The target is the bacterial putative sulfur carrier protein YedF.

Target sequence: MKITYSLNLQGEACPYPAIATLDVLPQLKSGEILEVLCDCPQSINSIPQDAKNRGFKVLEIDQSGPTLRFLIQKP

Starting nanobody, numbered sequentially along its chain: QVQLQESGGGLVQPGGSLRLSCAASGFTSGIILLSWVRQAPGEGREWVSTIQQRNGRTYYADSVEGRFTIARDNVKNTLYLLMDSLKSDDTAVYYCARIILERSTPSETYWGQGTQVTVSS

Backbone model:
């Protein structure tokens, strides 16, 4: 699995990580994978839900300490 | 390298209007996010608005929706924030931010120096 783009939003307050993710996802080509890193606790729910609602595939959701990590693929 | 310069801040009465500008220079490629962010004294940063580069779709924080308008001029490479119906709660330093995503590297974030907006009676 090769990550195409990595969006590092650590240090950014809610809800900006979710907004930034929604801006980037439509710009992916089919098969491309976006990694999102953030510290915003609300993102554990909002980012996967927003992605699924728009037809993207959530491949991974990880947490390491305060950092949330998402892998999202355009089908 | 990307350089960003904000301008247009100032002192205004409640109900007033301001237009902020952010001129960008330097080469940019990849996926680019264009945003305004503000910071009031003693507060963390608060996202204000984003405009999608590809199709111009706009997003606003609930606190400013209906009052602020984000716009861009691709010829001048300039991002704008039109602020109407200003309230004391809008007092902050306003920054433009540009996040650049390129393949196989972590994204990079660029900030301007900020422009002060003060709303007081």
């Amino acid at each position: 699995m090769k990550i195409t783009y990595s969006l590092n939003l650590q240090g950014e307050a809610c809800p900006y990580p979710a907004i930034a993710t929604l801006d980037v996802l439509p710009q992916l080509k089919s098969g491309e994978i976006l990694e999102v890193l953030c510290d915003c606790p609300q993102s554990i729910n909002s980012i996967p839900q927003d992605a699924k609602n728009r037809g993207f595939k959530v491949l991974e959701i990880d947490q390491s300490g305060p950092t949330l990590r998402f892998l999202i693929q355009k089908p | 390298q990307v350089q960003l310069q904000e301008s247009g801040g100032g002192l205004v009465q409640p109900g007033g209007s301001l237009r902020l500008s952010c001129a960008a220079s330097g080469f940019t490629s990849g996926i680019i996010l264009l945003s305004w962010v503000r910071q009031a004294p003693g507060e963390g940063r608060e996202w204000v608005s984003t405009i999608q580069q590809r199709n111009g779709r706009t997003y606003y924080a609930d606190s400013v929706e209906g009052r602020f308008t984000i716009a861009r001029d691709n010829v001048k490479n300039t991002l704008y924030l039109l602020m109407d119906s200003l309230k004391s709660d809008d007092t902050a330093v306003y920054y433009c931010a540009r996040i650049i995503l390129e393949r196989s590297t972590p994204s990079e974030t660029y900030w301007g120096q900020g422009t002060q907006v003060t709303v007081s009676s």

Every structure and binding outcome here is a computed prediction, and none has been measured.

Problem: Predict the consequence of the nanobody edits S104M and S107F for target engagement.

Solution: Probably much weaker engagement, so the starting design remains the parent sequence, the best so far. In its CDR3, S104 and S107 form backbone hydrogen bonds with target T4 and S6, and S107 also contacts target L7 and N8. The variant cannot be placed reliably on YedF. Bulkier side chains may disrupt this close pairing, but neither edit is tested alone.

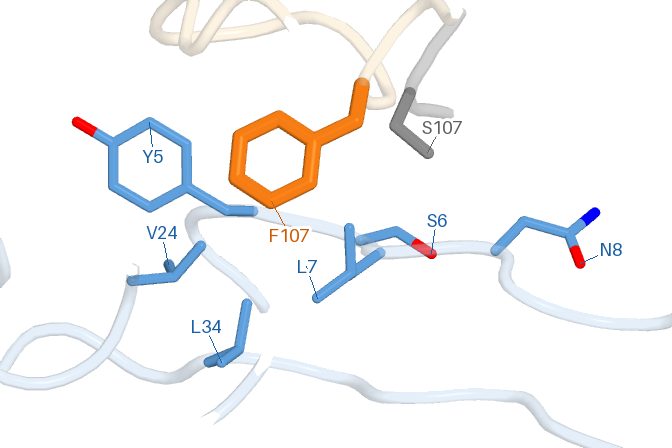
S107F beside target S6, L7 and N8, with the old side chain gray, the new one orange and target residues blue. Throughout, dashed lines are the polar contacts of just the one model drawn; some don't hold up in repeat predictions, and the text doesn't count them.

Problem: Should I expect L33Y to boost binding?

Solution: No, expect a decline. L33 in CDR1 rests against target helix residues A20, D23 and V24. With tyrosine, no dependable binding arrangement emerges, suggesting that the larger ring does not fit there.

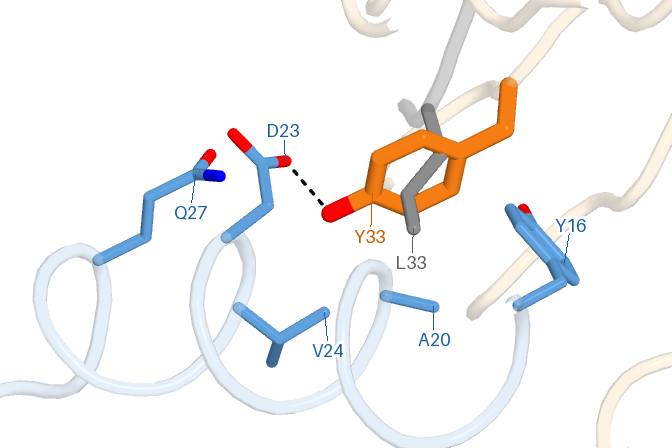
L33Y near target A20, D23 and V24.

Problem: Do I31W and P106T leave predicted binding unchanged?

Solution: Yes, roughly unchanged, and neither is kept. In CDR1, I31 contacts target Y5, V24 and Q27, whereas tryptophan retains only Q27. In CDR3, P106 grazes target S6, while threonine lies against target N8. Binder R103 gains a hydrogen bond to target Y5, and binder L33 loses target A20, so gains and losses may cancel.

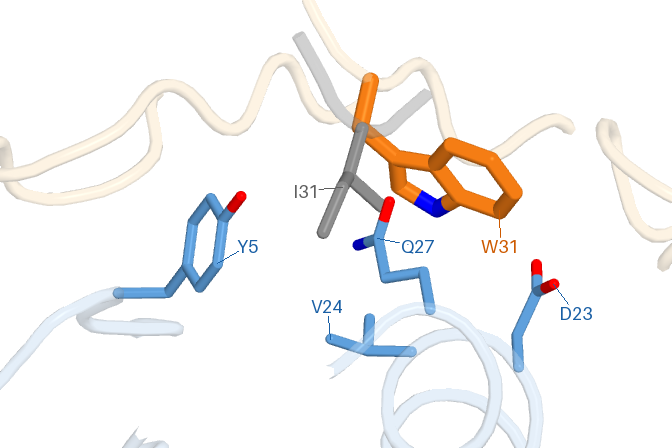
I31W with target Y5, V24 and Q27.

Problem: What is the expected binding outcome of Q52S?

Solution: Probably improved binding, and Q52S enters the parent sequence. Glutamine at this CDR2 position simply leans on target D23, while serine forms a hydrogen bond with it. A short side chain carrying a hydroxyl seems well matched to this nearby carboxylate.

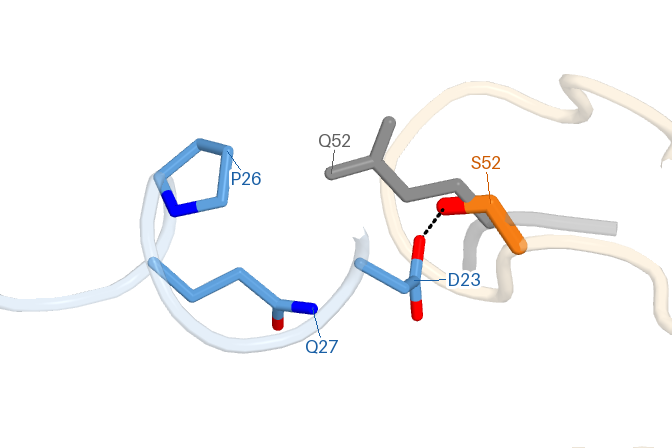
Q52S near target D23, P26 and Q27.

Problem: Explain whether the variant with L101F and T105A gains or loses predicted affinity compared with the parent sequence.

Solution: It is predicted to lose affinity. In CDR3, phenylalanine meets target Y5, L7 and V24 just as leucine does, and position 105 stays at the fringe of target S6. The contacts do not explain the decline, though the rigid ring might fit this hydrophobic patch less comfortably.

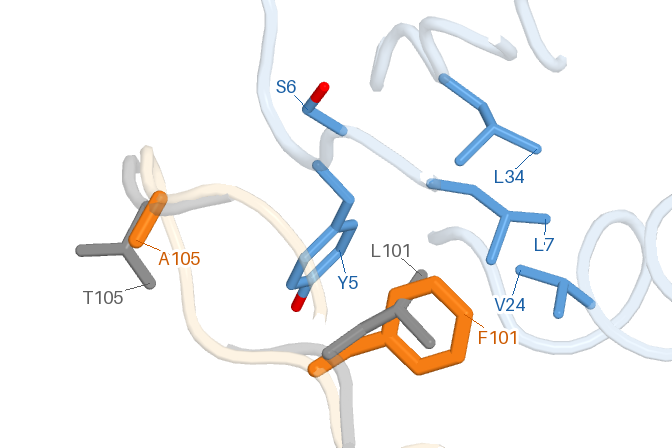
L101F and T105A with target Y5, S6, L7 and V24.

Problem: Is the variant with S52R and S107G predicted to lose affinity for the target?

Solution: Yes, a large loss is expected. The edits replace the CDR2 serine bonded to target D23 and the CDR3 serine lying along target S6, L7 and N8, and no reliable complex results. Arginine may crowd the helix and glycine may loosen the loop, but their effects cannot be separated.

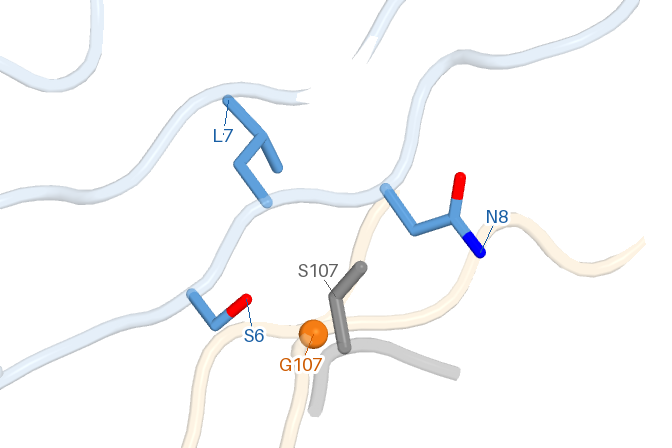
S107G alongside target S6, L7 and N8.

Problem: Predict the consequence of R103M for target engagement.

Solution: Probably little change in engagement, so arginine stays. R103 in CDR3 lies against target Y5 and forms a salt bridge with target E32. Methionine gives up the bridge, keeps Y5 and adds target T4, while binder S107 gains a hydrogen bond to the backbone of target S6. The charge appears replaceable.

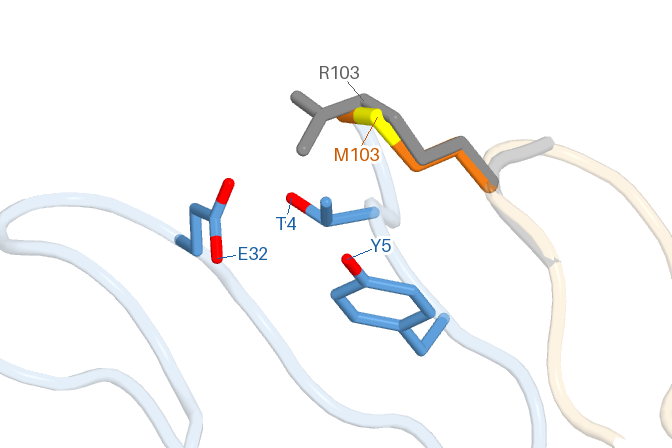
R103M with target T4, Y5 and E32.

Problem: Should I expect T50K and S52R to boost binding?

Solution: No, expect a decline. In CDR2, T50 only skims target Y16 and I19, and S52 hydrogen-bonds to target D23. Both new residues form salt bridges with D23, and arginine also bonds to the backbone of target L22. However, binder S35, W47 and R54 lose interactions with target Y16, P15 and Q27, respectively. Accommodating the long side chains may disturb the surrounding interface.

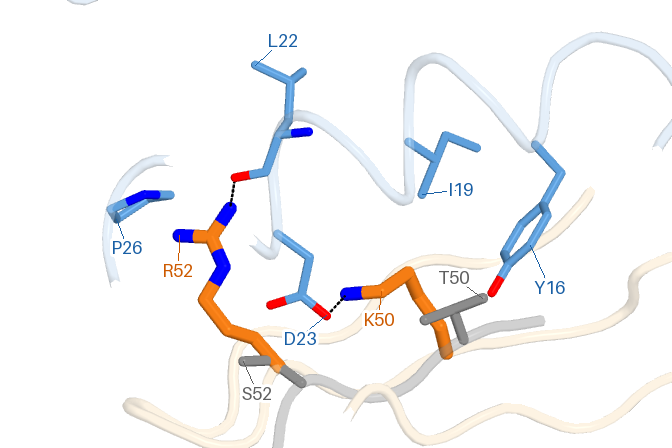
T50K and S52R near target I19, L22 and D23.

Problem: Does I99L leave predicted binding unchanged?

Solution: No, predicted binding goes up sharply, and I99L joins the parent sequence. Isoleucine at this CDR3 position contacts Y16 on the target helix, whereas leucine reaches L7 on the target strand. The gain comes despite binder S35 losing its hydrogen bond to target Y16. The two side chains are the same size, so the position of the branch probably improves the hydrophobic fit.

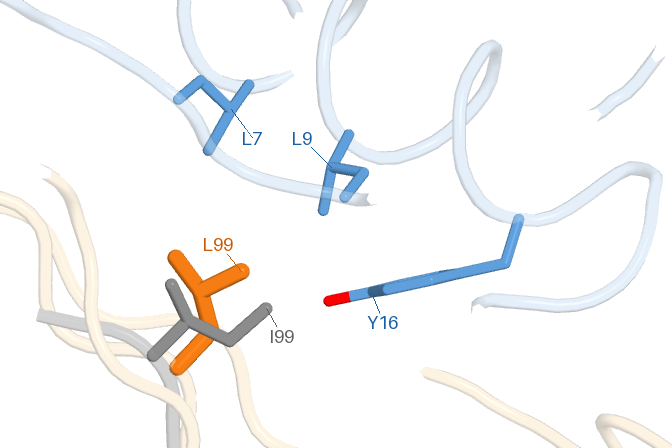
I99L among target L7, L9 and Y16.

Problem: What is the expected binding outcome of T50V with S107D?

Solution: Probably greatly diminished binding. Valine in CDR2 firms up a marginal contact with target Y16. Aspartate in CDR3, however, loses serine's hydrogen bonds to target S6 and N8 and its packing against target L7, leaving only a faint touch on S6. A charge beside that hydrophobic residue is the likelier problem, although this round does not isolate it.

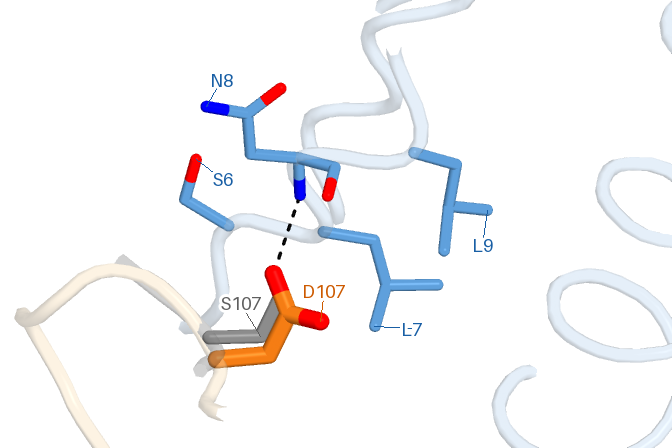
S107D beside target S6, L7, N8 and L9.

Problem: Explain whether the variant with L34D and S104G gains or loses predicted affinity compared with the parent sequence.

Solution: It is predicted to gain affinity, and both edits are carried forward. Binder position 34 in CDR1 makes no lasting target contact before or after. In CDR3, glycine preserves serine's backbone hydrogen bond with target T4. Glycine might ease the loop's turn, but the contacts neither explain the gain nor show which edit supplies it.

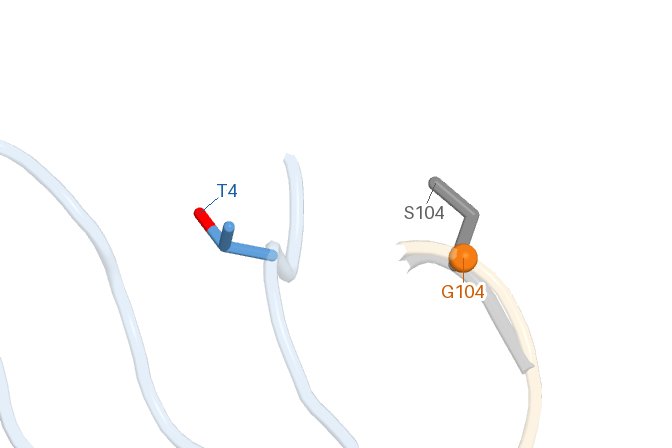
S104G next to target T4.

Problem: Is the T105L variant predicted to lose affinity for the target?

Solution: No, modelled affinity is about the same, and the parent sequence stands. Threonine and leucine both merely brush target S6 from CDR3, so the added hydrophobic surface seems to find no partner.

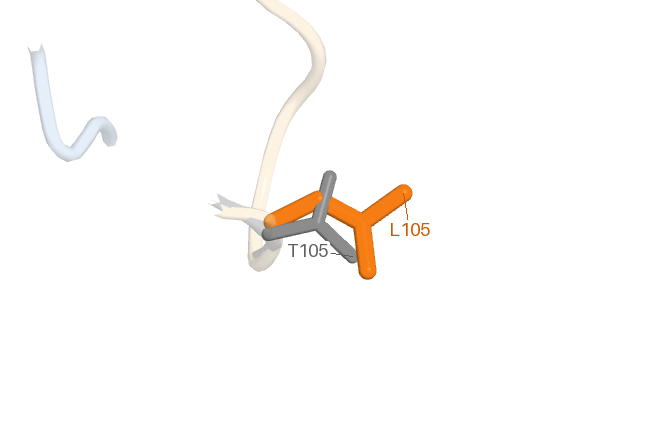
T105L, with no target residue close enough to be drawn.

Problem: Predict the consequence of S52K for target engagement.

Solution: Probably much weaker engagement. Lysine swaps serine's hydrogen bond with target D23 for a salt bridge. Its CDR2 neighbor Y59, which in the parent sequence now touches and hydrogen-bonds to D23, loses both interactions. The long lysine may displace the tyrosine, costing more than the charge pair returns.

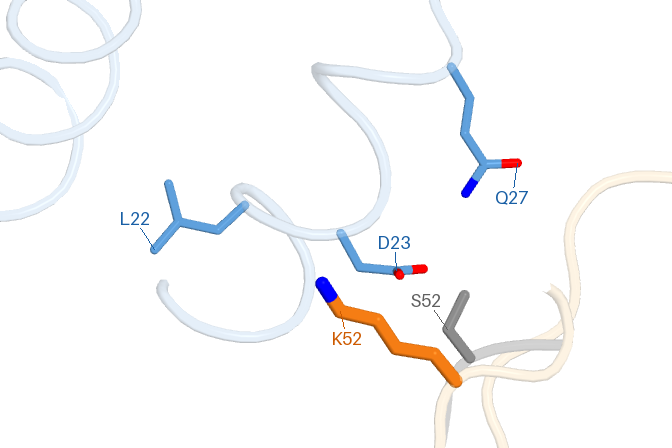
S52K near target L22, D23 and Q27.

Problem: Should I expect E102Y and T109N to boost binding?

Solution: No, expect a decline. In CDR3, position 102 stays at the edge of target T4 and Y5, while asparagine at 109 turns a glancing contact with target E12 into a hydrogen bond. Binder L99 gains target L9, and target S6 gains a bond from binder S107 but loses contact with binder L101. These mostly added contacts leave the decline unexplained.

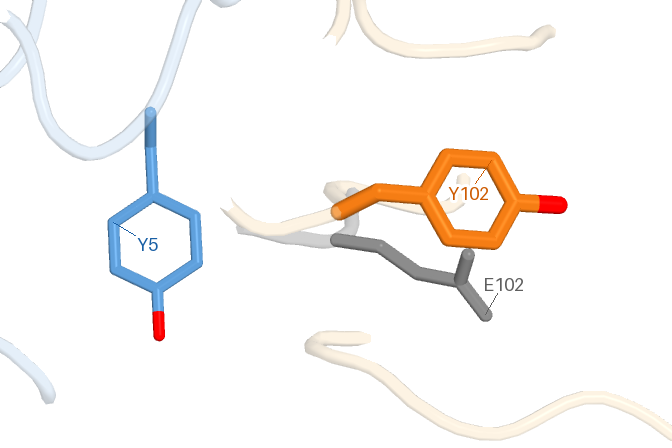
E102Y beside target Y5.

Problem: Do Y59F and L99W leave predicted binding unchanged?

Solution: No, predicted binding goes down. Tryptophan in CDR3 keeps target L7 and adds target N8, L9, E12 and Y16, and binder L33 and S35 also gain contacts. But phenylalanine in CDR2, lacking the hydroxyl, holds target I19 and loses D23, while binder L101 loses target S6. The missing hydrogen bond may outweigh the gains, or tryptophan may be too bulky.

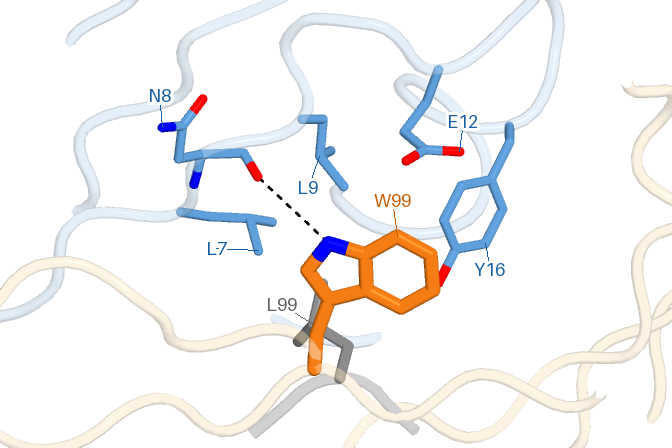
L99W among target L7, N8, L9, E12 and Y16.

Problem: What is the expected binding outcome of S35K with P106Q?

Solution: Probably unchanged binding, and neither edit is kept. Both original residues make only slight target contact. Lysine in CDR1 lies against target Y16 and forms a salt bridge with target E12, while glutamine in CDR3 meets target S6 and hydrogen-bonds to target N8. Binder Y59 loses its packing against target D23. The new polar bonds may only repay the cost of shedding water.

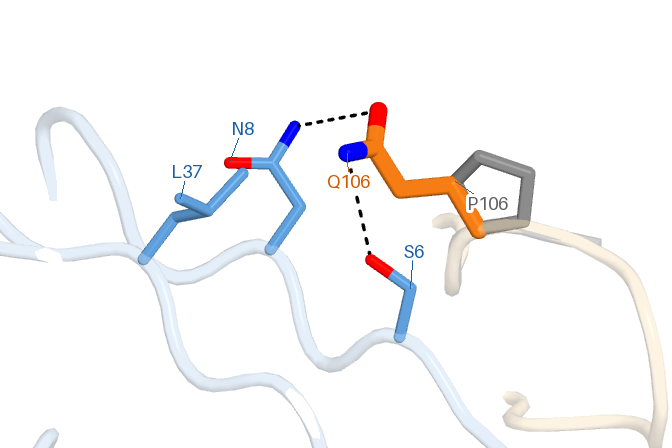
P106Q near target S6, N8 and L37.

Problem: Explain whether the Y59L variant gains or loses predicted affinity compared with the parent sequence.

Solution: It is predicted to lose a great deal of affinity. Leucine in CDR2 retains target I19 but gives up both packing and hydrogen bonding with target D23. Elsewhere, binder R54 and L99 pick up target P26 and Y16, and binder L101 loses target S6. Tyrosine's reach and hydroxyl seem important, consistent with the round containing Y59F.

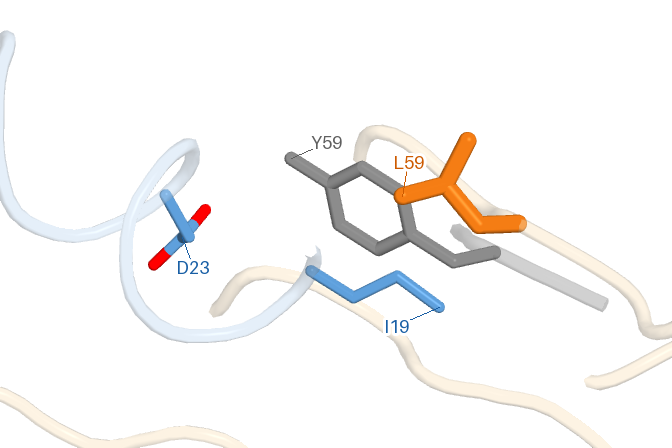
Y59L with target I19 and D23.

Problem: Is the R103Y variant predicted to lose affinity for the target?

Solution: No, computed affinity is roughly preserved, and arginine stays. Like methionine, tyrosine at this CDR3 position gives up the salt bridge with target E32 and settles against target T4 and Y5. Packing along the strand apparently serves as well as the charge pair.

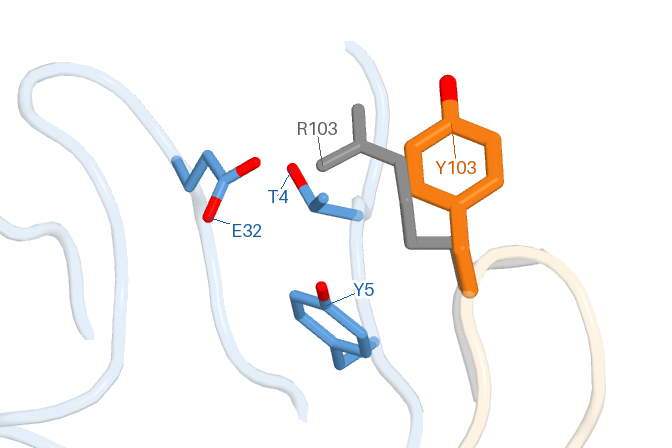
R103Y beside target T4, Y5 and E32.

Problem: Which design ranks best overall?

Solution: The nanobody carrying L34D, Q52S, I99L and S104G has a confidently modelled interface and is predicted to bind far better than the start.

Its sequence: QVQLQESGGGLVQPGGSLRLSCAASGFTSGIILDSWVRQAPGEGREWVSTISQRNGRTYYADSVEGRFTIARDNVKNTLYLLMDSLKSDDTAVYYCARLILERGTPSETYWGQGTQVTVSS

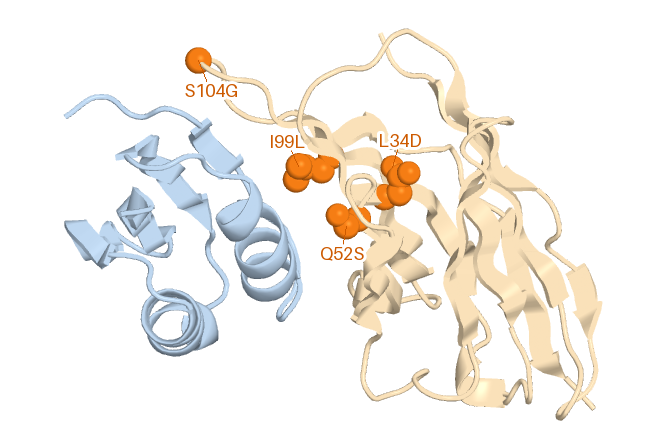
The whole final complex, with the target pale blue, the binder pale orange and side chains that differ from the start as orange spheres.

Problem: What does YedF want from a binder?

Solution: Along the target strand, the predictions favor CDR3 backbone pairing, with small residues at binder 104 and 107 facing target T4 and S6. Glycine or serine serves at 104, while every variant replacing S107 fares far worse, though always with a second edit. Leucine is favored at binder 99 and 101, against target L7. Binder 103 accepts arginine, methionine or tyrosine over target Y5.

On the target helix, the predictions favor binder S52 and Y59 hydrogen-bonding to target D23. Around them, binder I31, L33 and W47 provide hydrophobic packing against target V24, A20 and Y16, respectively. The predictions argue against long positive side chains at binder 52, tyrosine at 33, loss of the tyrosine at 59 and, less certainly, aromatic rings at 99 or 101. Added contacts and salt bridges often bring no predicted benefit, especially when they disturb this arrangement.